# Designing a Minibinder for an IclR Family Regulator Domain

How does a small helical protein grip a surface where greasy and charged side chains sit side by side? Nonpolar groups favor being covered, whereas charged groups pay to give up their water unless they find a partner. This site, formed by strands, helices and loops, presents both. The target is an IclR family transcriptional regulator domain-containing protein from Paraburkholderia sediminicola.

Target sequence: MELVVKEFGETASLHVRCGDRRVCVEVVDGTHSVRRVVPLGETLPIYAGESGRILLSGLIDQELQRQLDVAARNGIDCAALGRDVATAQHQGWIIGAGMRTPDVGSISIAIHGATRAVAALTVSGPLNRWTESAMKTALPRLLELIRPISVQFEKLAAE

Starting minibinder, 85 residues: MENKEVKNYPFRYLKNLFEKAIETGKYEEGEEIMLDLIDPFGLKNLGISKDEIKEVFKLLKSDPEKVEEIRKDFIEKLDEKARKN

Co-folded model of the target and the binder:
């Protein structure tokens, strides 16, 4: 994660599922004075944000439907959420450009265990700098830089 | 030489959360989060038990004058387990 921030300057954070929640387990702060702040240990509903969509994309169909039902009971537009999860399942990443957190750009990338996403690596910053175009351009390099993290999670799944 | 930091990511995350709990003094919150992560990270298979997490937070609460000693001892236990894997 340090290499991601060194190269792109935006905050990198790692999120995992714990039950019906997502937990931030690592943060490397962006290098700019105006930057996205992600608290280490932050706990949110699993359906929250781009990271939540990535984590939901790793659930088997029965558990995914249960989580979508929970989100619906909490007033979430589950048609929109379900479409985002399908996108994350298909391509392994998802971009948010200010819709859920105004003025924040966020790209979240699936990190797989054996076969399914078990963590989300998210790079986020001010949308006027970390633009949708910048995030898409960065994606191939982001995938390369996160490979050591992916290898570690694959190893844990095999044990 | 292989990158030892890559092999230690699960222990690094647990150390991060433990150090944060000590820094903030929010022991109950930190303990809950760390206990919730043992199973998803497979840390039981790497030799970290829920009882060890509970015991270290019990010591921190009961012996606040020894926080630095308790911190160093627990971090060394985590590092030893990481070296075995």
């Amino acid at each position: 994660m340090e290499l991601v921030v060194k190269e792109f300057g935006e905050t990198a954070s790692l999120h995992v599922r714990c039950g019906d929640r997502r937990v931030c387990v690592e943060v490397v702060d962006g290098t700019h004075s105006v930057r996205r702040v992600v608290p280490l240990g932050e706990t949110l509903p699993i359906y929250a944000g781009e990271s939540g969509r990535i984590l939901l994309s790793g659930l088997i169909d029965q558990e995914l439907q249960r989580q979508l039902d929970v989100a619906a009971r909490n007033g979430i537009d589950c048609a929109a959420l379900g479409r985002d999860v399908a996108t994350a399942q298909h391509q392994g990443w998802i971009i948010g450009a200010g819709m859920r957190t105004p003025d924040v750009g966020s790209i979240s990338i699936a990190i797989h265990g054996a076969t399914r996403a078990v963590a989300a690596l998210t790079v986020s910053g001010p949308l006027n700098r970390w633009t949708e175009s910048a995030m898409k351009t960065a994606l191939p390099r982001l995938l390369e830089l996160i490979r050591p993290i992916s290898v570690q999670f694959e190893k844990l799944a095999a044990e | 030489m292989e990158n030892k930091e890559v092999k230690n990511y699960p222990f690094r995350y647990l150390k991060n959360l433990f150090e944060k709990a000590i820094e903030t003094g929010k022991y109950e919150e930190g303990e809950e989060i760390m206990l919730d992560l043992i199973d998803p990270f497979g840390l039981k298979n790497l030799g970290i038990s829920k009882d060890e997490i509970k015991e270290v937070f019990k010591l921190l609460k009961s012996d606040p004058e020894k926080v630095e000693e308790i911190r160093k001892d627990f971090i060394e236990k985590l590092d030893e387990k990481a070296r075995k894997n």

All structures and binding effects here come from computation rather than measurement. Each mutant is made from the best design so far and compared with it.

## 1. Tyr13Lys and Asp36Tyr

In the binder's first helix, Tyr13 packs against target Leu14, Val25, Glu26 and Phe153. In the second, Asp36 touches target Cys18 and forms a salt bridge with Arg21. Changing them to lysine and tyrosine is expected to reduce affinity, and neither edit is kept. No reliable pose emerges. A charge in a mostly nonpolar patch could be responsible, but the effects cannot be separated.

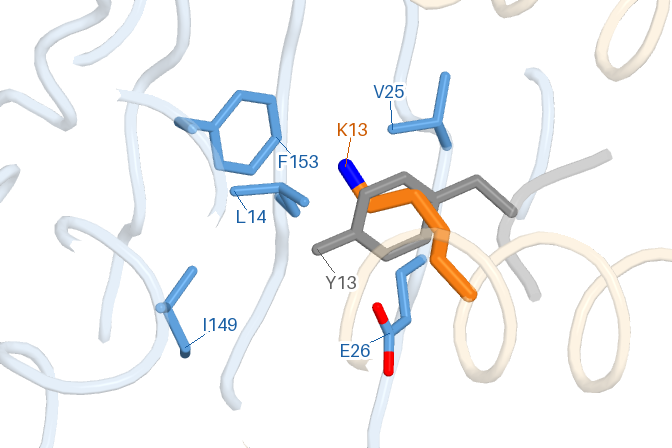
Tyr13Lys near target Leu14, Val25, Glu26 and Phe153, with the old side chain gray, the new one orange and target residues blue. Dashes in these pictures mark polar contacts in a single prediction; a bond that most other predictions lack is treated as absent in the text.

## 2. Asn16Arg

Binder Asn16, in the first helix, rests against target Leu40. The arginine mutant is predicted to bind worse and is discarded. Its placement on the target is uncertain; perhaps a long, charged side chain does not fit here.

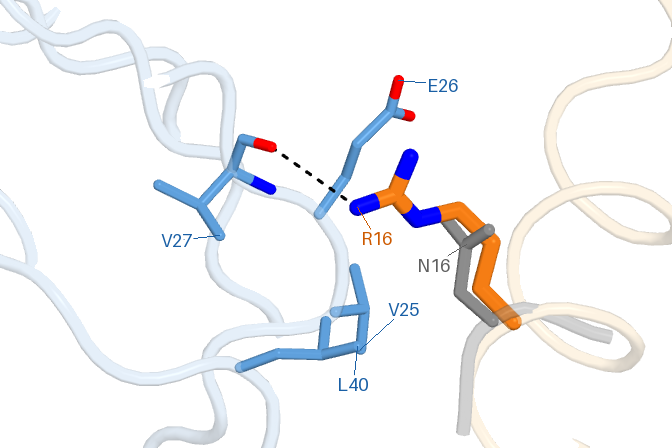
Asn16Arg with target Val25, Glu26, Val27 and Leu40.

## 3. Asp36Glu

This edit lengthens the binder acid that touches target Cys18 and pairs with Arg21. It is expected to enhance affinity and is carried forward. Glu36 still meets Cys18, but the salt bridge is absent, and binder Phe41 loses target Phe153. The contacts do not explain the gain, though glutamate generally suits a helix better than aspartate.

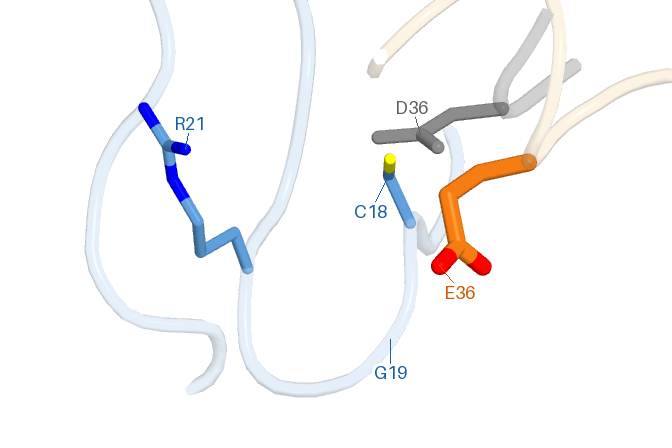
Asp36Glu beside target Cys18, Gly19 and Arg21.

## 4. Glu29Lys and Phe41Asn

Both edits lie in the binder's second helix, where Glu29 grazes target Thr43 and Phe41 packs on Val16. The mutant is predicted to bind worse, so both are dropped. Lys29 still grazes Thr43, but Asn41 finds no lasting partner. Binder Leu43 reaches target Phe153, while binder Lys20 leaves Leu40. Losing the ring's nonpolar packing is a plausible cause, although this pair does not isolate it.

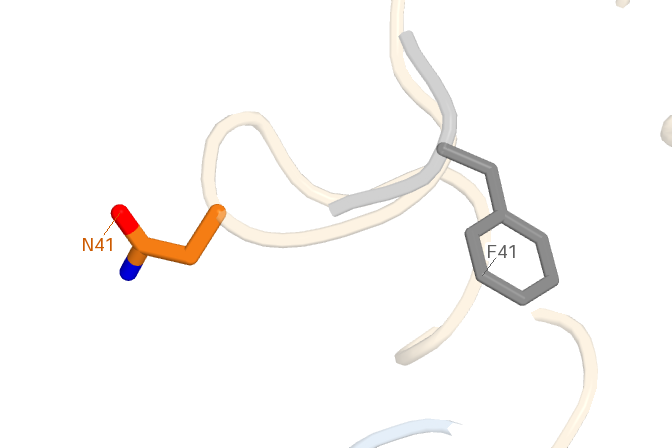
Phe41Asn, with the old binder overlaid on the new pose and no target residue near enough to draw.

## 5. Met1Phe and Lys20Leu

Binder Met1 makes no persistent target contact, and Lys20, in the first helix, lies against target Leu40. Predicted affinity is essentially unchanged, and the edits are not adopted. Phe1 stays unengaged, while Leu20 keeps the Leu40 contact, suggesting that lysine's hydrocarbon stem already does that job.

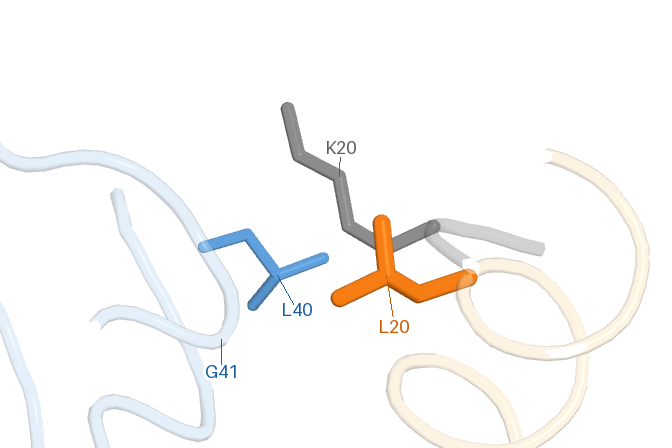
Lys20Leu next to target Leu40 and Gly41.

## 6. Leu17Phe

Leu17, in the binder's first helix, packs on target Val25. Phenylalanine here is expected to reduce affinity sharply and is rejected. The complex cannot be modelled with confidence. Both side chains are hydrophobic, so shape is the likely problem: a rigid ring may crowd a space that fits leucine.

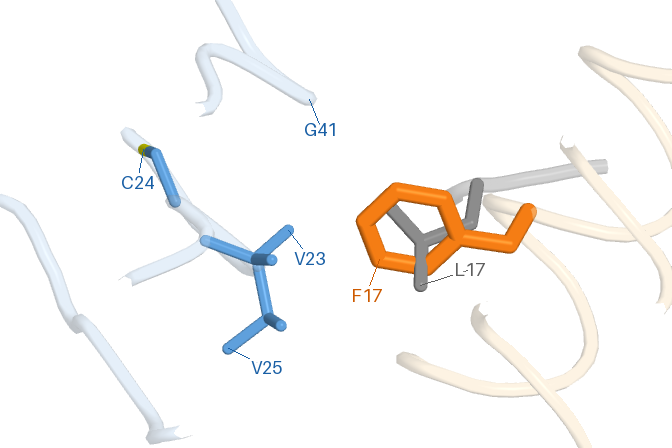
Leu17Phe with target Val23, Cys24, Val25 and Gly41.

## 7. Tyr9Trp

Just before the first helix, binder Tyr9 contacts target Ile149, Gln152 and Phe153. With tryptophan, the design is predicted to bind worse, so tyrosine stays. Trp9 hydrogen bonds to Gln152 and packs on Gln152, Phe153 and Leu156, but leaves Ile149. Target Phe153 also trades binder Tyr13 for Phe41. The larger ring seems to disturb its neighbor's packing.

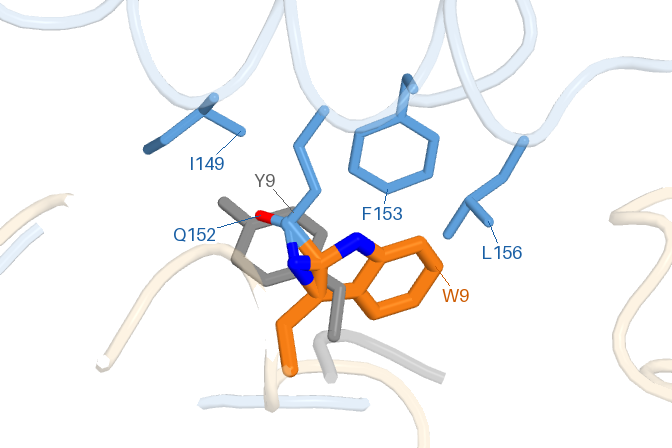
Tyr9Trp among target Ile149, Gln152, Phe153 and Leu156.

## 8. Pro40Gln

Pro40, in the binder's second helix, has no stable contact with the target. Glutamine is expected to enhance affinity and joins the best design so far. Gln40 only brushes target Arg17, but binder Phe41 gains Val118 and Phe153, and binder Pro10 gains Gln152. Removing proline's backbone constraint may let the adjacent ring settle more fully.

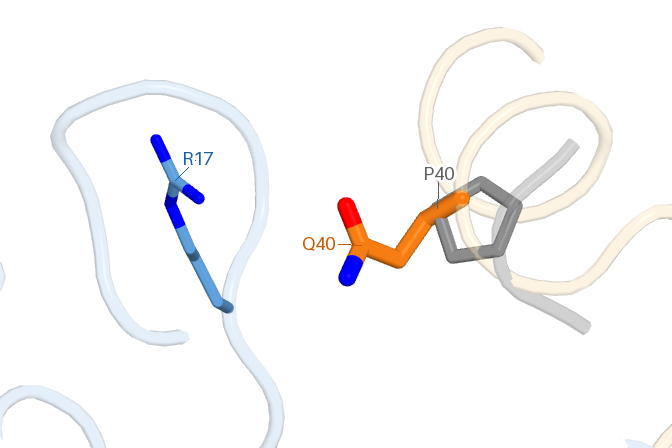
Pro40Gln near target Arg17.

## 9. Phe41Arg

Binder Phe41 now packs against target Val16, Val118 and Phe153. The arginine mutant is predicted to bind worse and is set aside. Arg41 holds no target contact, and the binder shifts, its Tyr9 leaving target Ile149 and Gln152 for Val16. Like asparagine earlier, arginine probably makes a poor partner for this nonpolar cluster.

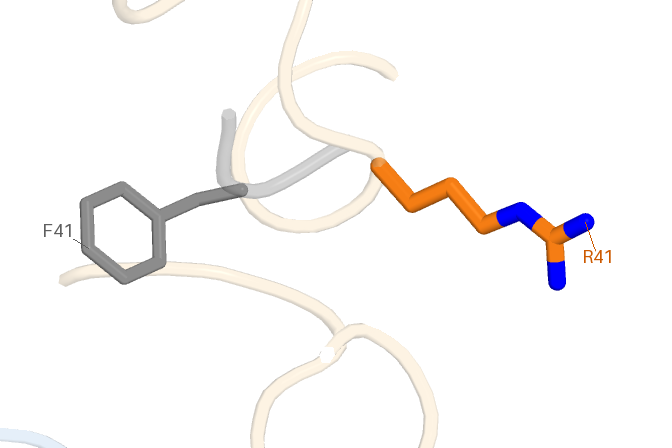
Phe41Arg, with the old binder superposed on the new pose and no target residue within drawing range.

## 10. Glu29Gln

In the best design so far, binder Glu29 hydrogen bonds to target Thr43. Swapping the acid for an amide leaves expected affinity about the same, and glutamate remains. Gln29 makes the same hydrogen bond, so the charge appears dispensable.

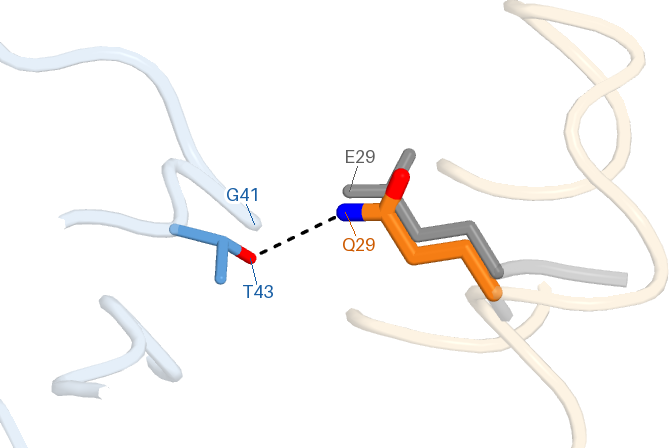
Glu29Gln with target Gly41 and Thr43.

## 11. Tyr13Phe and Asp79Ala

Binder Tyr13 contacts target Leu14, Val25, Glu26 and Phe153, whereas Asp79, in the fourth helix, has no regular target partner. Together the edits are predicted to bind better, and both are retained. Phe13 keeps the nonpolar contacts and releases Glu26. Binder Tyr9 now hydrogen bonds to that glutamate and packs on Leu14, although binder Pro10 and Glu29 lose contacts. Removing the hydroxyl may make room for Tyr9. Ala79 remains off the interface, but could contribute through helix stability.

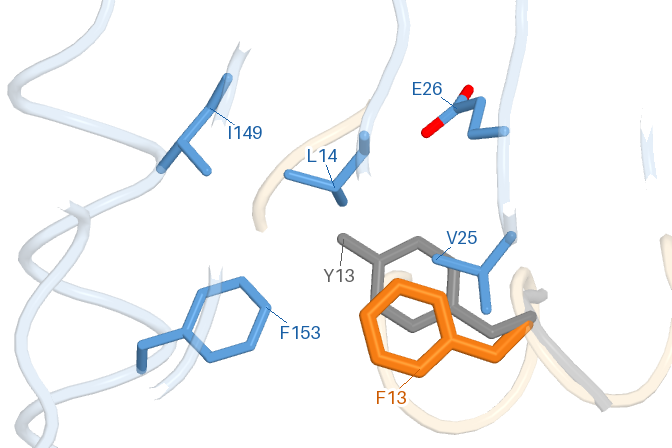
Tyr13Phe beside target Leu14, Val25, Glu26 and Phe153.

## 12. Glu5Leu and Leu37Lys

Glu5, in the binder's opening loop, forms no lasting target contact; Leu37, in the second helix, packs on target Val16. A large drop in affinity is expected, and neither edit survives. No dependable pose is found. Placing a charge against valine is the more obvious suspect, but Leu5 may share the blame.

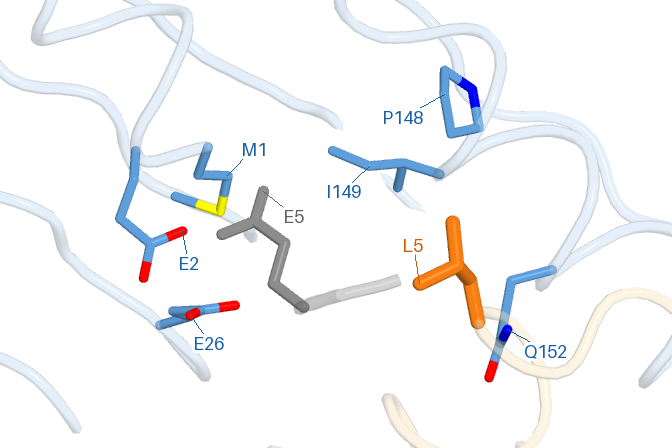
Glu5Leu, with the mutant overlaid on the earlier pose, near target Met1, Glu2, Glu26, Ile149 and Gln152.

## 13. Gly30Met and Leu46Lys

Gly30, in the binder's second helix, has no consistent target contact, and Leu46, in the following loop, touches target Leu156. This mutant is predicted to bind better and becomes the best design so far. Met30 lightly touches target Gly41, Lys46 forms a salt bridge with Glu159, and binder Gln40 stops packing on Arg17. The charge pair may help, as may replacing a flexible glycine in a helix; neither is tested alone.

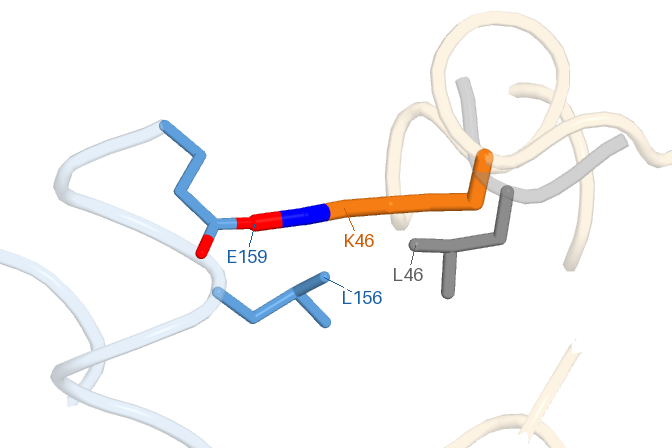
Leu46Lys with target Leu156 and Glu159.

## 14. Phe11Leu and Ile38Val

Neither binder Phe11, in the first helix, nor Ile38, in the second, steadily touches the target. Shrinking both is expected to reduce affinity, so they stay as they were. The replacements also lack target contacts, yet binder Leu37 loses target Val16 and binder Phe41 loses Val118. The original side chains may support the interface from within the binder.

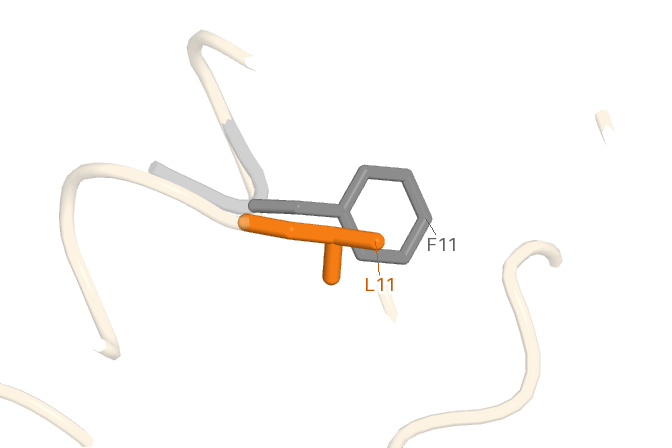
Phe11Leu, with no target residue close enough to show.

## 15. Tyr9Asn and Met30Val

Binder Tyr9 now packs on target Leu14, Glu26, Ile149 and Phe153, hydrogen bonds to Glu26, and makes a backbone hydrogen bond with Gln152. Binder Met30 just reaches target Gly41. The double mutant is predicted to bind far worse and is abandoned. Asn9 manages only a hydrogen bond to Gln152, Val30 loses touch, and binder Phe13, Leu37 and Phe41 all shed packing. The missing tyrosine ring probably matters most, though Val30 cannot be cleared.

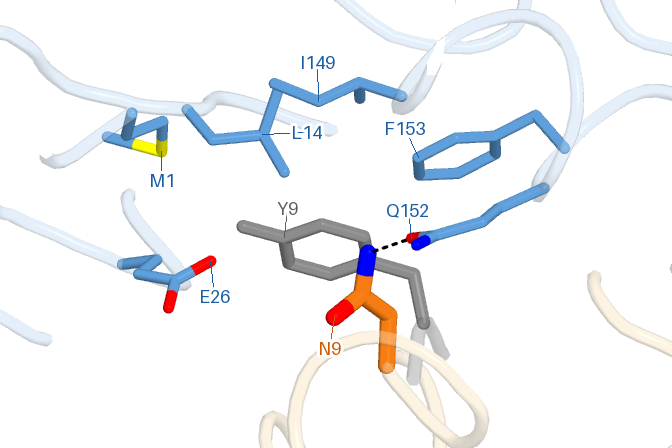
Tyr9Asn among target Leu14, Glu26, Ile149, Gln152 and Phe153.

## 16. Phe13Lys

Binder Phe13 sits against target Leu14, Val16, Val25 and Phe153. Lysine is expected to reduce affinity greatly and is not kept. Lys13 retains only Val25, and binder Asn16 loses its hydrogen bond to that residue's backbone. A flexible, charged chain apparently cannot cover this patch as a ring does, which also fits the first mutant.

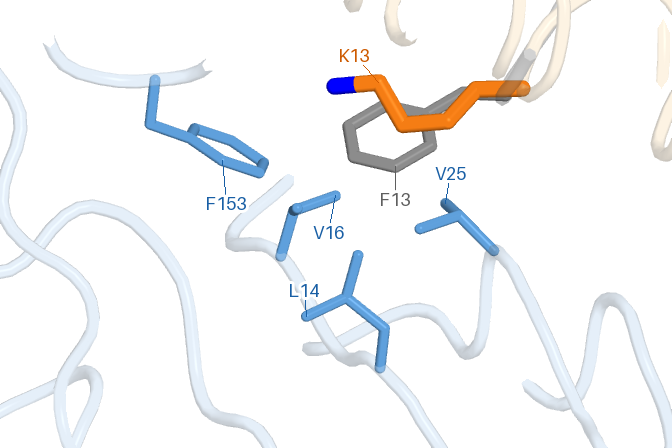
Phe13Lys with target Leu14, Val16, Val25 and Phe153.

## What the target wants

The best design overall is mutant 13, which carries Tyr13Phe, Gly30Met, Asp36Glu, Pro40Gln, Leu46Lys and Asp79Ala. It is predicted to bind far better than the start, with a confidently modelled interface.

Final sequence: MENKEVKNYPFRFLKNLFEKAIETGKYEEMEEIMLELIDQFGLKNKGISKDEIKEVFKLLKSDPEKVEEIRKDFIEKLAEKARKN

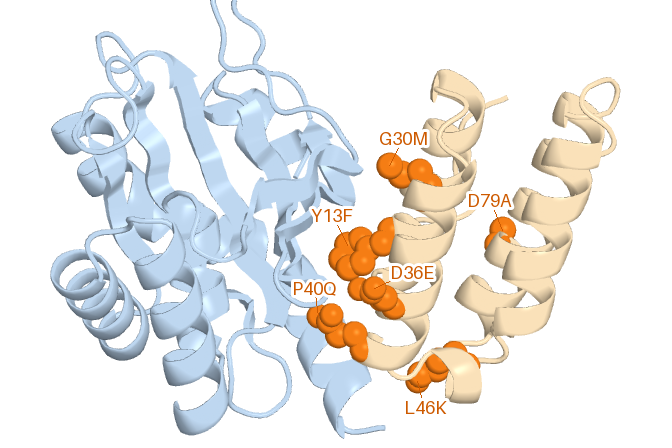
The final complex, with the target pale blue, the binder pale orange and side chains that differ from the start as orange spheres.

The predictions favor a nonpolar center, with binder Phe13 and Phe41 covering the target patch around Val16 and Phe153, supported by aliphatic Leu17, Ile33 and Leu37. At binder position 9 they favor tyrosine, whose ring packs while its hydroxyl can reach target Glu26.

Around that center, the final model pairs binder Arg12 with target Glu2 and Glu26, binder Glu36 with Arg21, and binder Lys46 with Glu159. Binder Asn16 and Gln40 hydrogen bond to the target backbone at Val25 and Arg17. Binder positions 20 and 29 appear more tolerant.

The predictions argue against charge at binder positions 13 and 41, and probably 37, against extra bulk at 9, 16 and 17, and against proline at 40. They also disfavor trimming Phe11 and Ile38 together, even though neither steadily touches the target.